Biochemist: Which surface does the nanobody cover on our target, a DUF306 domain-containing protein from Alphaproteobacteria? These are the sequences.

Target: MQATRGSIQFLGRLSGAGELACDGEPMGHATFEIDGFRARTGEVVGSGEIRMTPAELDRAFGRTNLTLTTDEGRVLAVRFSGKRHNASENAAHADITGDLPAAKHWRR

Starting nanobody: QVQLVESGGGLVQVGGSLRLSCVVSGSVYDDYFIGWYRQAPGKRREMVADINDDGDKNYAGSVKGRFTISRDNAKKTSYLQMNNVKPEDTGVYYCRLFDESFYWGQGTQVTVSS

Modelled complex:
């Protein structure tokens, strides 16, 4: 019985570091931990935590067109999930899309 | 608008039990994915357990055998049964839902006293 076809699947976690920018404007150095999911459409999406200095987060928070270029060269689209931030002064939660690993390449 | 509300937190003695609830309100697809995360002071928010619409479950190694996740689709509610709690289980517990968008609850505090 294949119960997962068409279901949302947790794929694993991606962690690392990179540089956050908004329309080419540098926002600062970031570290991240991203949970990957395969949506019902087959698309890979992420939800995770971005860590930066509090000042850098204040400048970046709420901005559109944020990109995170990882040290490995992946370009990820970042959207902070604002009102769910729980006052961690050097971290914020974000929805992640873009150049995420294909579903079969995630580490659980 | 989708909202997730956690409840059931509180003070519990080491070795005791608590049951947390996450009630989902608003318009979500029935085949949503839901999970529980926790954050201790000074630590990263970490996965505890999750469950999809087919009933597939995952647990963090630190809670496997002690915690059980479940869902009641008719009530749009997820439960986290916490048994044999330990001091390291102290933290704020959040539910997270994914159906085409990600949603977080506001959290409920669990404090394990010795």
């Amino acid at each position: 019985m294949q119960a997962t076809r068409g279901s949302i699947q947790f794929l694993g976690r991606l962690s690392g570091a990179g540089e956050l920018a908004c329309d080419g404007e540098p926002m600062g150095h970031a570290t991240f931990e991203i949970d990957g999911f395969r949506a019902r459409t087959g698309e890979v999406v992420g939800s995770g935590e971005i860590r930066m200095t509090p000042a850098e987060l204040d400048r970046a928070f709420g901005r559109t067109n944020l990109t995170l270029t990882t040290d490995e060269g992946r370009v990820l689209a970042v959207r902070f999930s604002g009102k769910r931030h729980n006052a961690s002064e050097n971290a914020a939660h974000a929805d992640i899309t873009g150049d995420l690993p294909a579903a079969k390449h995630w580490r659980r | 608008q989708v909202q997730l509300v956690e409840s059931g937190g509180g003070l519990v003695q080491v070795g005791g039990s608590l049951r947390l609830s996450c009630v989902v309100s608003g318009s979500v697809y029935d085949d949503y994915f839901i999970g529980w995360y926790r954050q201790a002071p000074g630590k990263r928010r970490e996965m505890v357990a999750d469950i999809n619409d087919d009933g597939d479950k995952n647990y963090a190694g630190s809670v496997k055998g002690r915690f059980t996740i479940s869902r009641d689709n008719a009530k749009k509610t997820s439960y986290l049964q916490m048994n044999n709690v330990k001091p390291e289980d102290t933290g704020v517990y959040y539910c997270r839902l994914f159906d085409e968008s990600f949603y977080w609850g506001q959290g409920t505090q669990v404090t394990v006293s010795s």

Structural biologist: It covers a face of beta strands and adjoining loops, where target Ile8, Phe10, Phe37 and Val45 form a hydrophobic patch bordered by charged residues such as Asp35, Arg40 and Arg108. Numbering is sequential along each chain, with no antibody scheme. All structures and binding outcomes here are computed, not measured. The template means the best design so far.

Biochemist: I can only afford mutants that improve binding. Does p.Phe33Ile in CDR1 with p.Phe98Tyr in CDR3 qualify?

Structural biologist: It doesn't; predicted binding drops sharply. Both original rings lie on target Ile8 and Phe37, in the hydrophobic patch. The mutant has no reliable pose, so neither swap can be singled out.

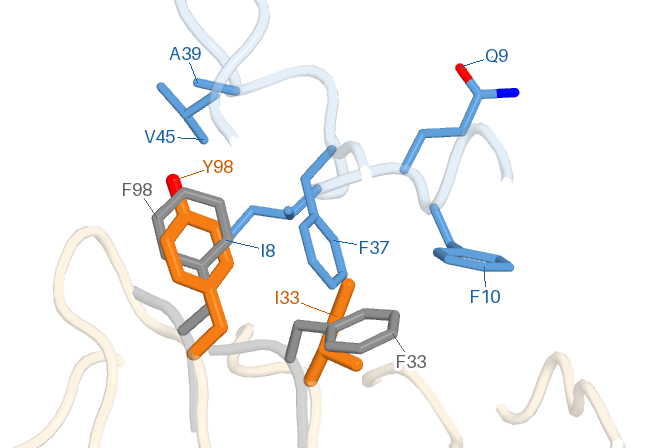
Swaps p.Phe33Ile and p.Phe98Tyr near target Ile8, Phe10 and Phe37, with old side chains gray, new ones orange and target residues blue. Dashes in these pictures mark polar contacts in a single prediction; the discussion ignores those that don't recur across predictions.

Biochemist: Claim: p.Asp99Ser in CDR3 makes a better binder than the template. Agree or disagree?

Structural biologist: Disagree; they're predicted to be about equal. Asp99 has a backbone hydrogen bond with target Arg40, while serine only grazes target Ile8. Gains elsewhere, including a bond from binder Asp53 to that isoleucine's backbone, may compensate. The template stays.

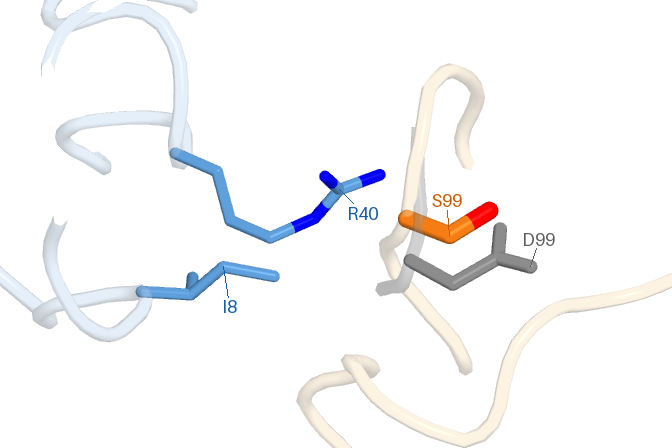
Swap p.Asp99Ser with target Ile8 and Arg40.

Biochemist: Should p.Tyr29Met in CDR1 with p.Asn58Tyr in CDR2 go into affinity maturation?

Structural biologist: Yes; the pair boosts predicted binding and becomes the template. Met29 gives up the tyrosine's packing on target Arg40. Tyr58 trades a hydrogen bond to target Arg108 for packing on both Arg108 and Phe10, and binder Met47 also reaches Phe10. An aromatic ring suits such neighbors, though the two swaps aren't separated.

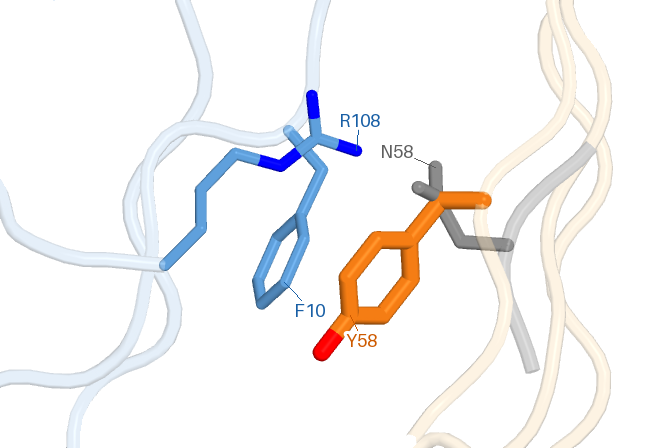
Swap p.Asn58Tyr with target Phe10 and Arg108.

Biochemist: Does a mutant with p.Asp31Tyr in CDR1 and p.Arg96Asp in CDR3 bind less well than the template?

Structural biologist: Yes, far less well in the prediction, with no dependable pose. Asp31 forms a salt bridge with target Arg40, and Arg96 with target Asp35. The swaps remove both charge pairings and probably put acid beside acid.

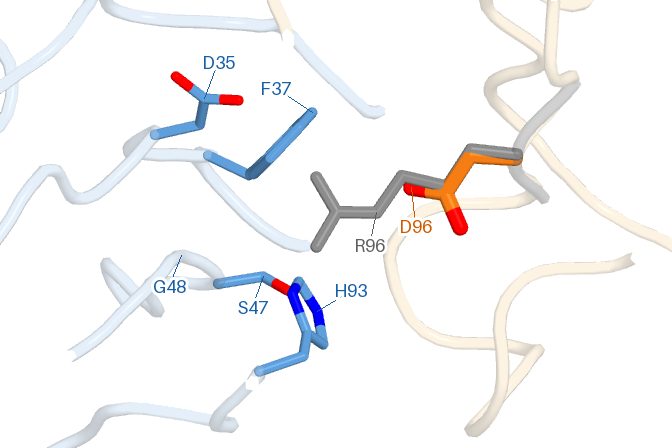
Swap p.Arg96Asp, laid onto the template's pose, with target Asp35, Phe37, Ser47 and His93.

Biochemist: If we built p.Asp31Gln with the CDR2 swaps p.Asn52Ser, p.Asp56Glu and p.Tyr58Trp, would it beat the template?

Structural biologist: Probably not; it's predicted to fall short. Gln31 bonds to the backbone of target Gly6 but loses the salt bridge to Arg40. Ser52 loses asparagine's bond to the target Ile8 backbone, Glu56 makes no lasting contact, and Trp58 keeps target Arg108 but leaves Phe10. Any of these could contribute.

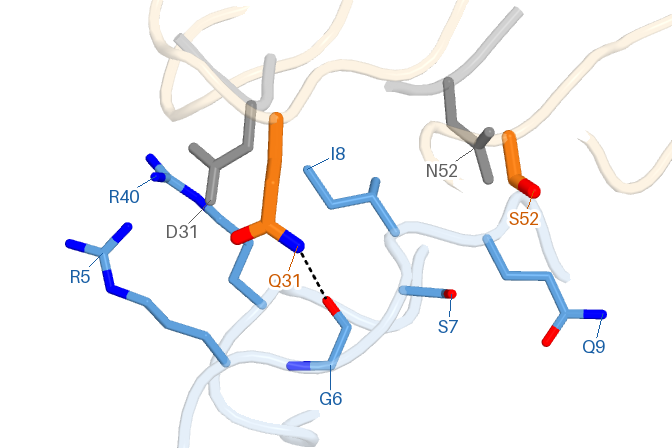
Swaps p.Asp31Gln and p.Asn52Ser with target Gly6, Ile8 and Arg40.

Biochemist: Does p.Phe33Tyr with p.Asp56Ser, p.Phe98Trp and, in CDR3, p.Phe102Ile earn a place in my budget?

Structural biologist: No; computed binding falls steeply, and no convincing complex emerges. All the replaced phenylalanines touch target Phe37, with Phe102 also covering Val45 and Ser47. Reshaping them together may spoil the fit.

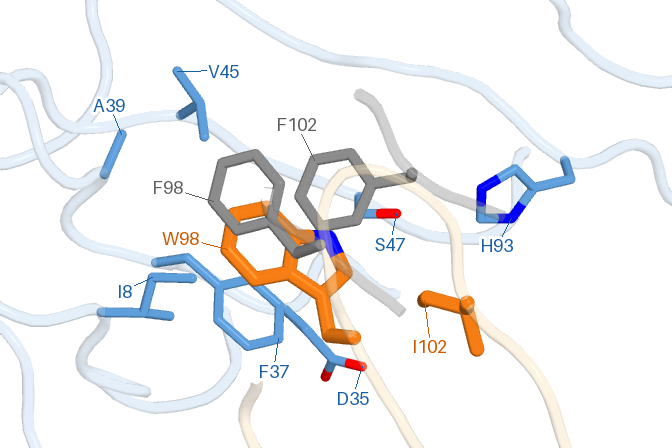
Swaps p.Phe98Trp and p.Phe102Ile with target Ile8, Phe37, Val45 and Ser47.

Biochemist: Suppose I claim that p.Phe98Tyr alone improves on the template. Do you agree?

Structural biologist: I disagree; the prediction is about even. Tyrosine covers target Ile8, Phe37, Ala39 and Val45 just as phenylalanine does, so there seems to be room for the hydroxyl. The template keeps Phe98 for now.

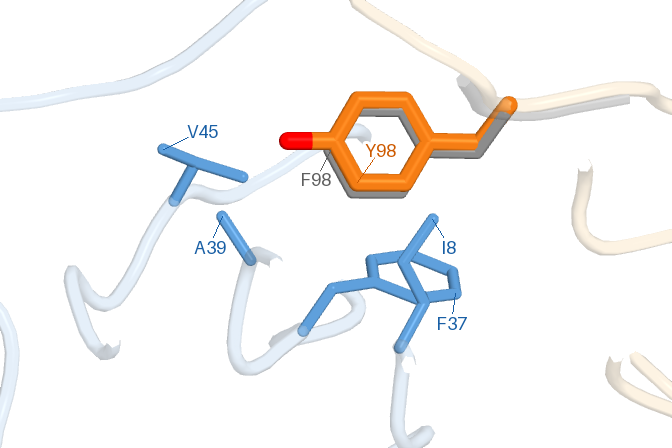
Swap p.Phe98Tyr with target Ile8, Phe37, Ala39 and Val45.

Biochemist: Is the combination of p.Tyr58His, p.Arg96Gly, p.Asp99Glu and p.Phe102Tyr one for affinity maturation?

Structural biologist: No; it undermines predicted binding. Gly96 forfeits the salt bridge to target Asp35 and hydrogen bonds to Ser47 and His93. His58 bonds to target Arg108 but leaves Phe10, Tyr102 leaves target Val45, and Glu99 changes little. Lost polar contacts and thinner packing may both matter.

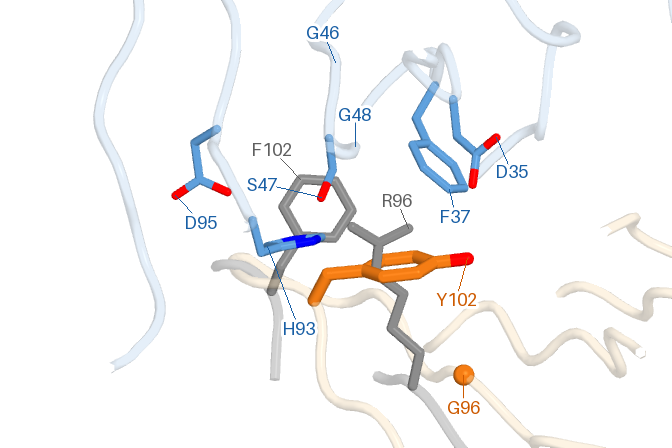
Swaps p.Arg96Gly and p.Phe102Tyr with target Asp35, Phe37, Ser47 and His93.

Biochemist: Would p.Asp56Ala with p.Tyr58Leu bind less well than the template?

Structural biologist: Yes, much less well by prediction, and its placement is uncertain. Asp56 only brushes target Gln9, whereas Tyr58 rests against target Phe10 and Arg108. I suspect the lost ring, but the alanine could contribute too.

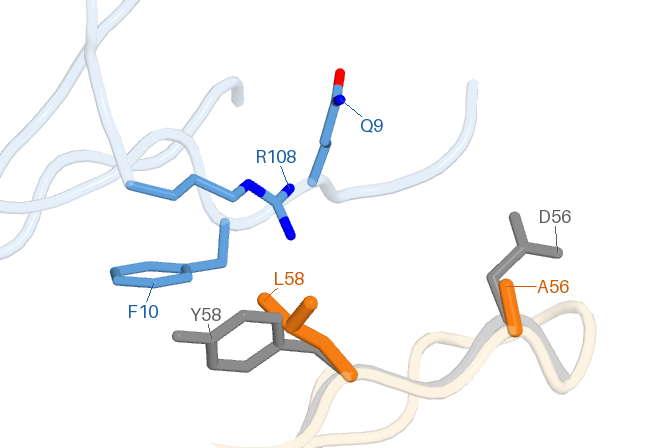
Swaps p.Asp56Ala and p.Tyr58Leu with target Gln9, Phe10 and Arg108.

Biochemist: Assuming we made p.Asp50Arg in CDR2 with p.Phe102His, would it outdo the template?

Structural biologist: Probably not; it's expected to fall far short, with no trustworthy pose. Asp50 sits at the edge of target Phe10 and Arg108, where arginine could meet repulsion. His102 also puts a more polar ring where phenylalanine covers target Phe37 and Val45.

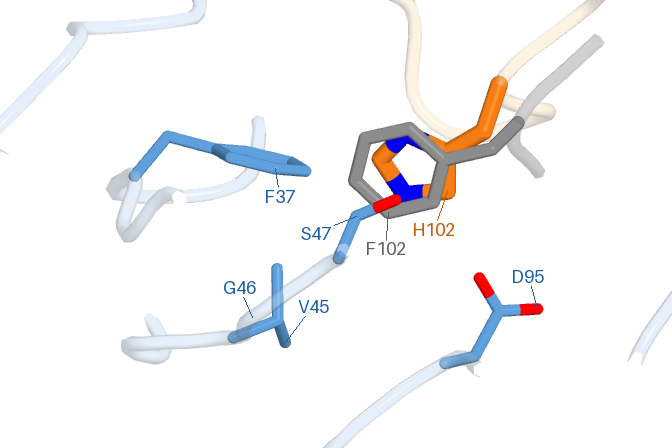
Swap p.Phe102His with target Phe37, Val45 and Ser47.

Biochemist: On the current template, is p.Asp99Ser worth my budget?

Structural biologist: It isn't; this time predicted binding goes down. Aspartate and serine both just skim target Ile8, and binder Asp53 again gains its bond to that residue's backbone. The contacts don't explain the decline.

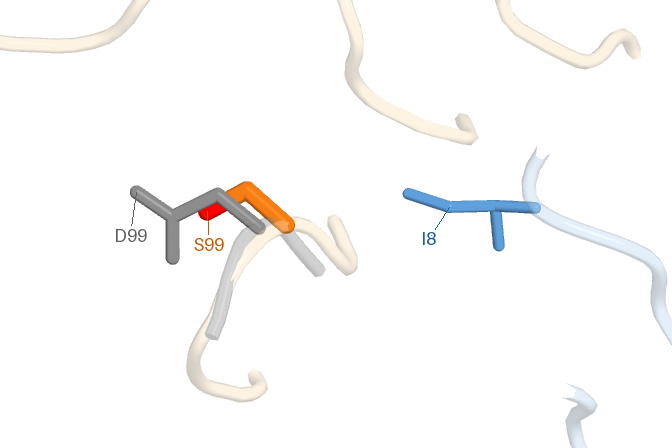
Swap p.Asp99Ser with target Ile8.

Biochemist: Claim: p.Phe98Leu binds better than the template. Agree or disagree?

Structural biologist: Disagree; it's predicted to bind far worse, and this swap alone leaves no credible pose. Phenylalanine and tyrosine both span target Ile8, Phe37, Ala39 and Val45. Leucine is hydrophobic too, so the site probably needs a ring's reach and flat shape.

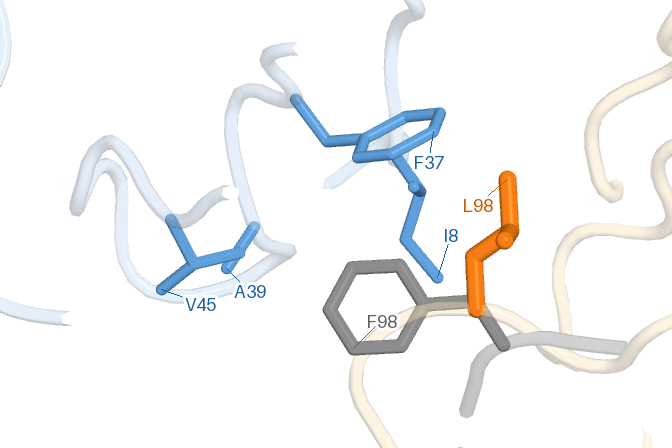
Swap p.Phe98Leu with target Ile8, Phe37, Ala39 and Val45.

Biochemist: Should p.Phe102Arg go into the maturation round?

Structural biologist: No; it badly undermines modelled binding, and the complex is no longer well defined. Phe102 lies across target Phe37, Val45 and Ser47. A flexible, charged side chain is probably a poor cover for that largely nonpolar surface.

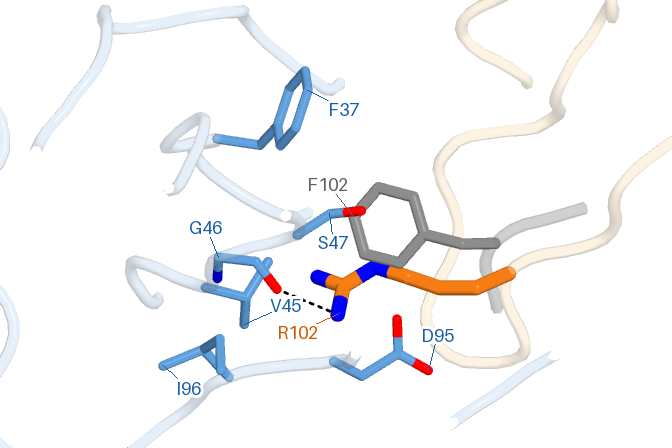
Swap p.Phe102Arg with target Phe37, Val45, Ser47 and Asp95.

Biochemist: Does p.Asn52Met with p.Glu100Arg in CDR3 weaken binding relative to the template?

Structural biologist: Yes, greatly, according to the prediction, which finds no secure pose. Methionine cannot replace the side-chain hydrogen bonding that probably ties Asn52 to the target Ile8 backbone. Glu100 has no stable contact here, but it pairs with target Arg40 in the starting design, so reversing its charge may also hurt.

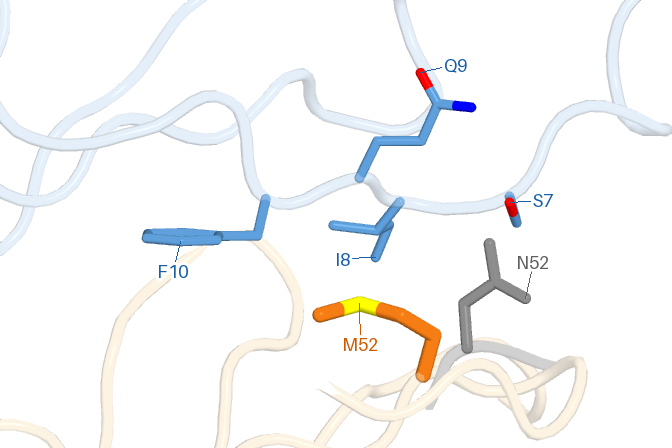
Swap p.Asn52Met with target Ser7, Ile8, Gln9 and Phe10.

Biochemist: Would a mutant carrying p.Asp31Val, p.Phe33Met, p.Asp50Glu and p.Phe102Tyr beat the template?

Structural biologist: Probably not; it's predicted to trail far behind, without a reliable docking. Valine cannot form Asp31's salt bridge to target Arg40, and the swaps at 33 and 102 both alter packing partners of target Phe37. The blame can't be divided among the four.

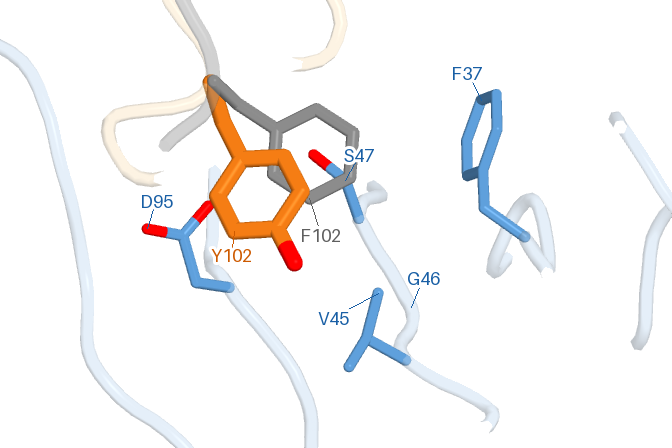
Swap p.Phe102Tyr, laid onto the template's pose, with target Phe37, Val45 and Ser47.

Biochemist: Does my budget cover p.Tyr32Ile in CDR1 and p.Lys57Ile in CDR2, together with p.Phe98Tyr and p.Asp99Ser?

Structural biologist: It does; predicted binding goes up, and this becomes the template. Positions 32 and 57 have no steady target contact before or after, Ser99 has none either, and Tyr98 keeps the old ring's partners. Binder Asp53 now packs on target Ser7 and Ile8 and bonds to the Ile8 backbone. Neither CDR3 swap helps alone, so the gain may be indirect, through loop shape.

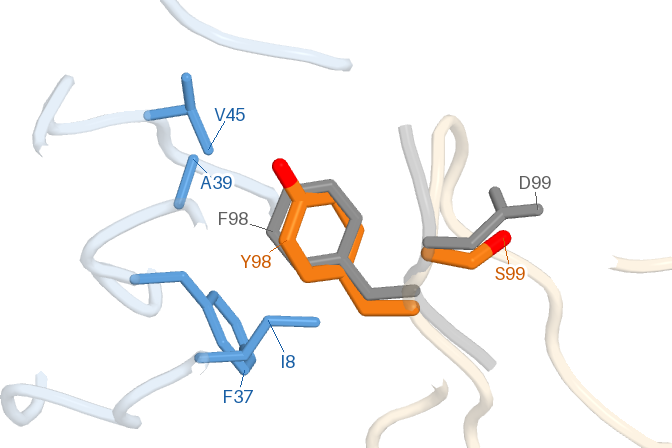
Swaps p.Phe98Tyr and p.Asp99Ser with target Ile8, Phe37, Ala39 and Val45.

Biochemist: Claim: p.Asn52Tyr, p.Asp53Asn, p.Tyr58Ala and p.Phe102Thr together make a better binder. Your view?

Structural biologist: I disagree; predicted binding is far worse, with no settled pose. The swaps alter both CDR2 residues bonded to the target Ile8 backbone, and remove the rings lying on target Arg108 and Phe37. Several supports probably go at once.

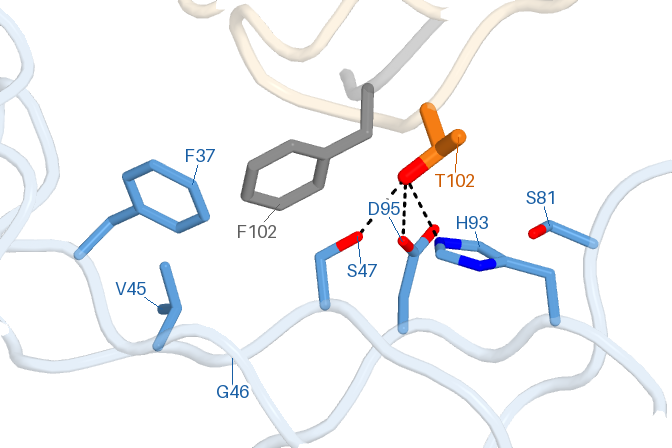
Swap p.Phe102Thr with target Phe37, Val45, Gly46 and Ser47.

Biochemist: Should p.Phe33Ile, on this template, go into affinity maturation?

Structural biologist: Yes; it gives a large predicted boost and is carried forward. Ile33 keeps target Ile8, Phe10 and Phe37 and adds Gln9. Binder Met47 reaches target Phe37, and binder Asp56 replaces Asp50 as the salt-bridge partner of target Arg108. The smaller, branched side chain may let the surfaces settle together. Yet Ile33 with Tyr98 fares very poorly in the starting design, so the benefit seems to depend on the other accumulated swaps.

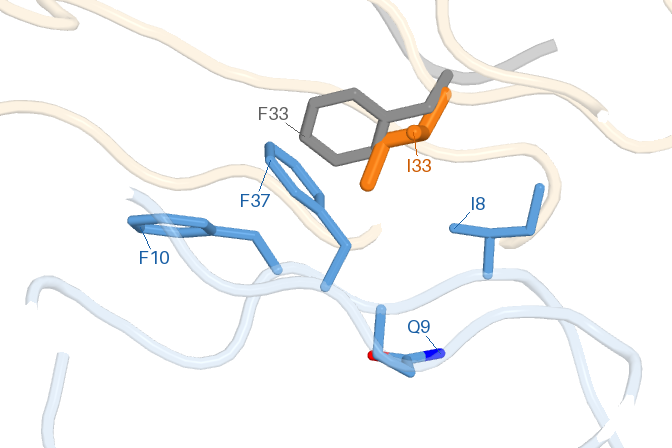
Swap p.Phe33Ile with target Ile8, Gln9, Phe10 and Phe37.

Biochemist: Which design is best overall?

Structural biologist: That last mutant, which has a confidently modelled interface and is predicted to bind far better than the start. It carries p.Tyr29Met, p.Tyr32Ile, p.Phe33Ile, p.Lys57Ile, p.Asn58Tyr, p.Phe98Tyr and p.Asp99Ser.

Final nanobody: QVQLVESGGGLVQVGGSLRLSCVVSGSVMDDIIIGWYRQAPGKRREMVADINDDGDIYYAGSVKGRFTISRDNAKKTSYLQMNNVKPEDTGVYYCRLYSESFYWGQGTQVTVSS

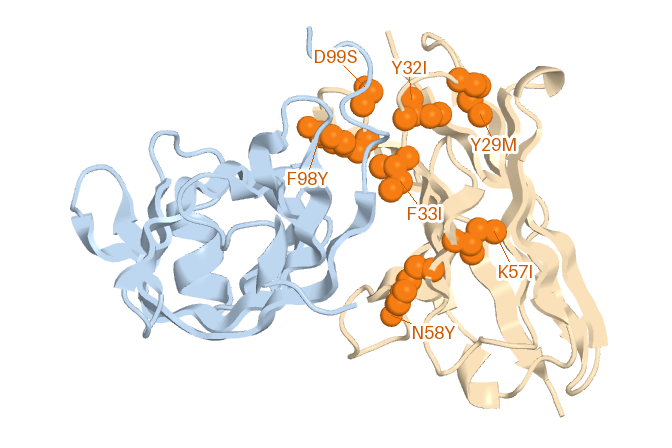
The whole final complex, with the target pale blue, the binder pale orange and side chains that differ from the start as orange spheres.

Biochemist: So what does this target want from a binder?

Structural biologist: The predictions favor close nonpolar cover of target Ile8, Phe10, Phe37 and Val45. On the binder, that means phenylalanine or tyrosine at 98, phenylalanine at 102, tyrosine at 58 against target Phe10 and Arg108, and isoleucine at 33 once the other swaps are present.

Around that core they favor binder Asp31 and Asp56 facing target Arg40 and Arg108, and binder Asn52 bonded to the target Ile8 backbone. Binder Arg96 looks worth keeping, although in the final model it packs on target Phe37 instead of pairing with Asp35. Most of these preferences are inferred from combined swaps.

The clearest things to avoid are leucine at 98 and arginine at 102. Charge reversals near the target's charged rim also look risky, as does assuming that a swap behaves alike on every template.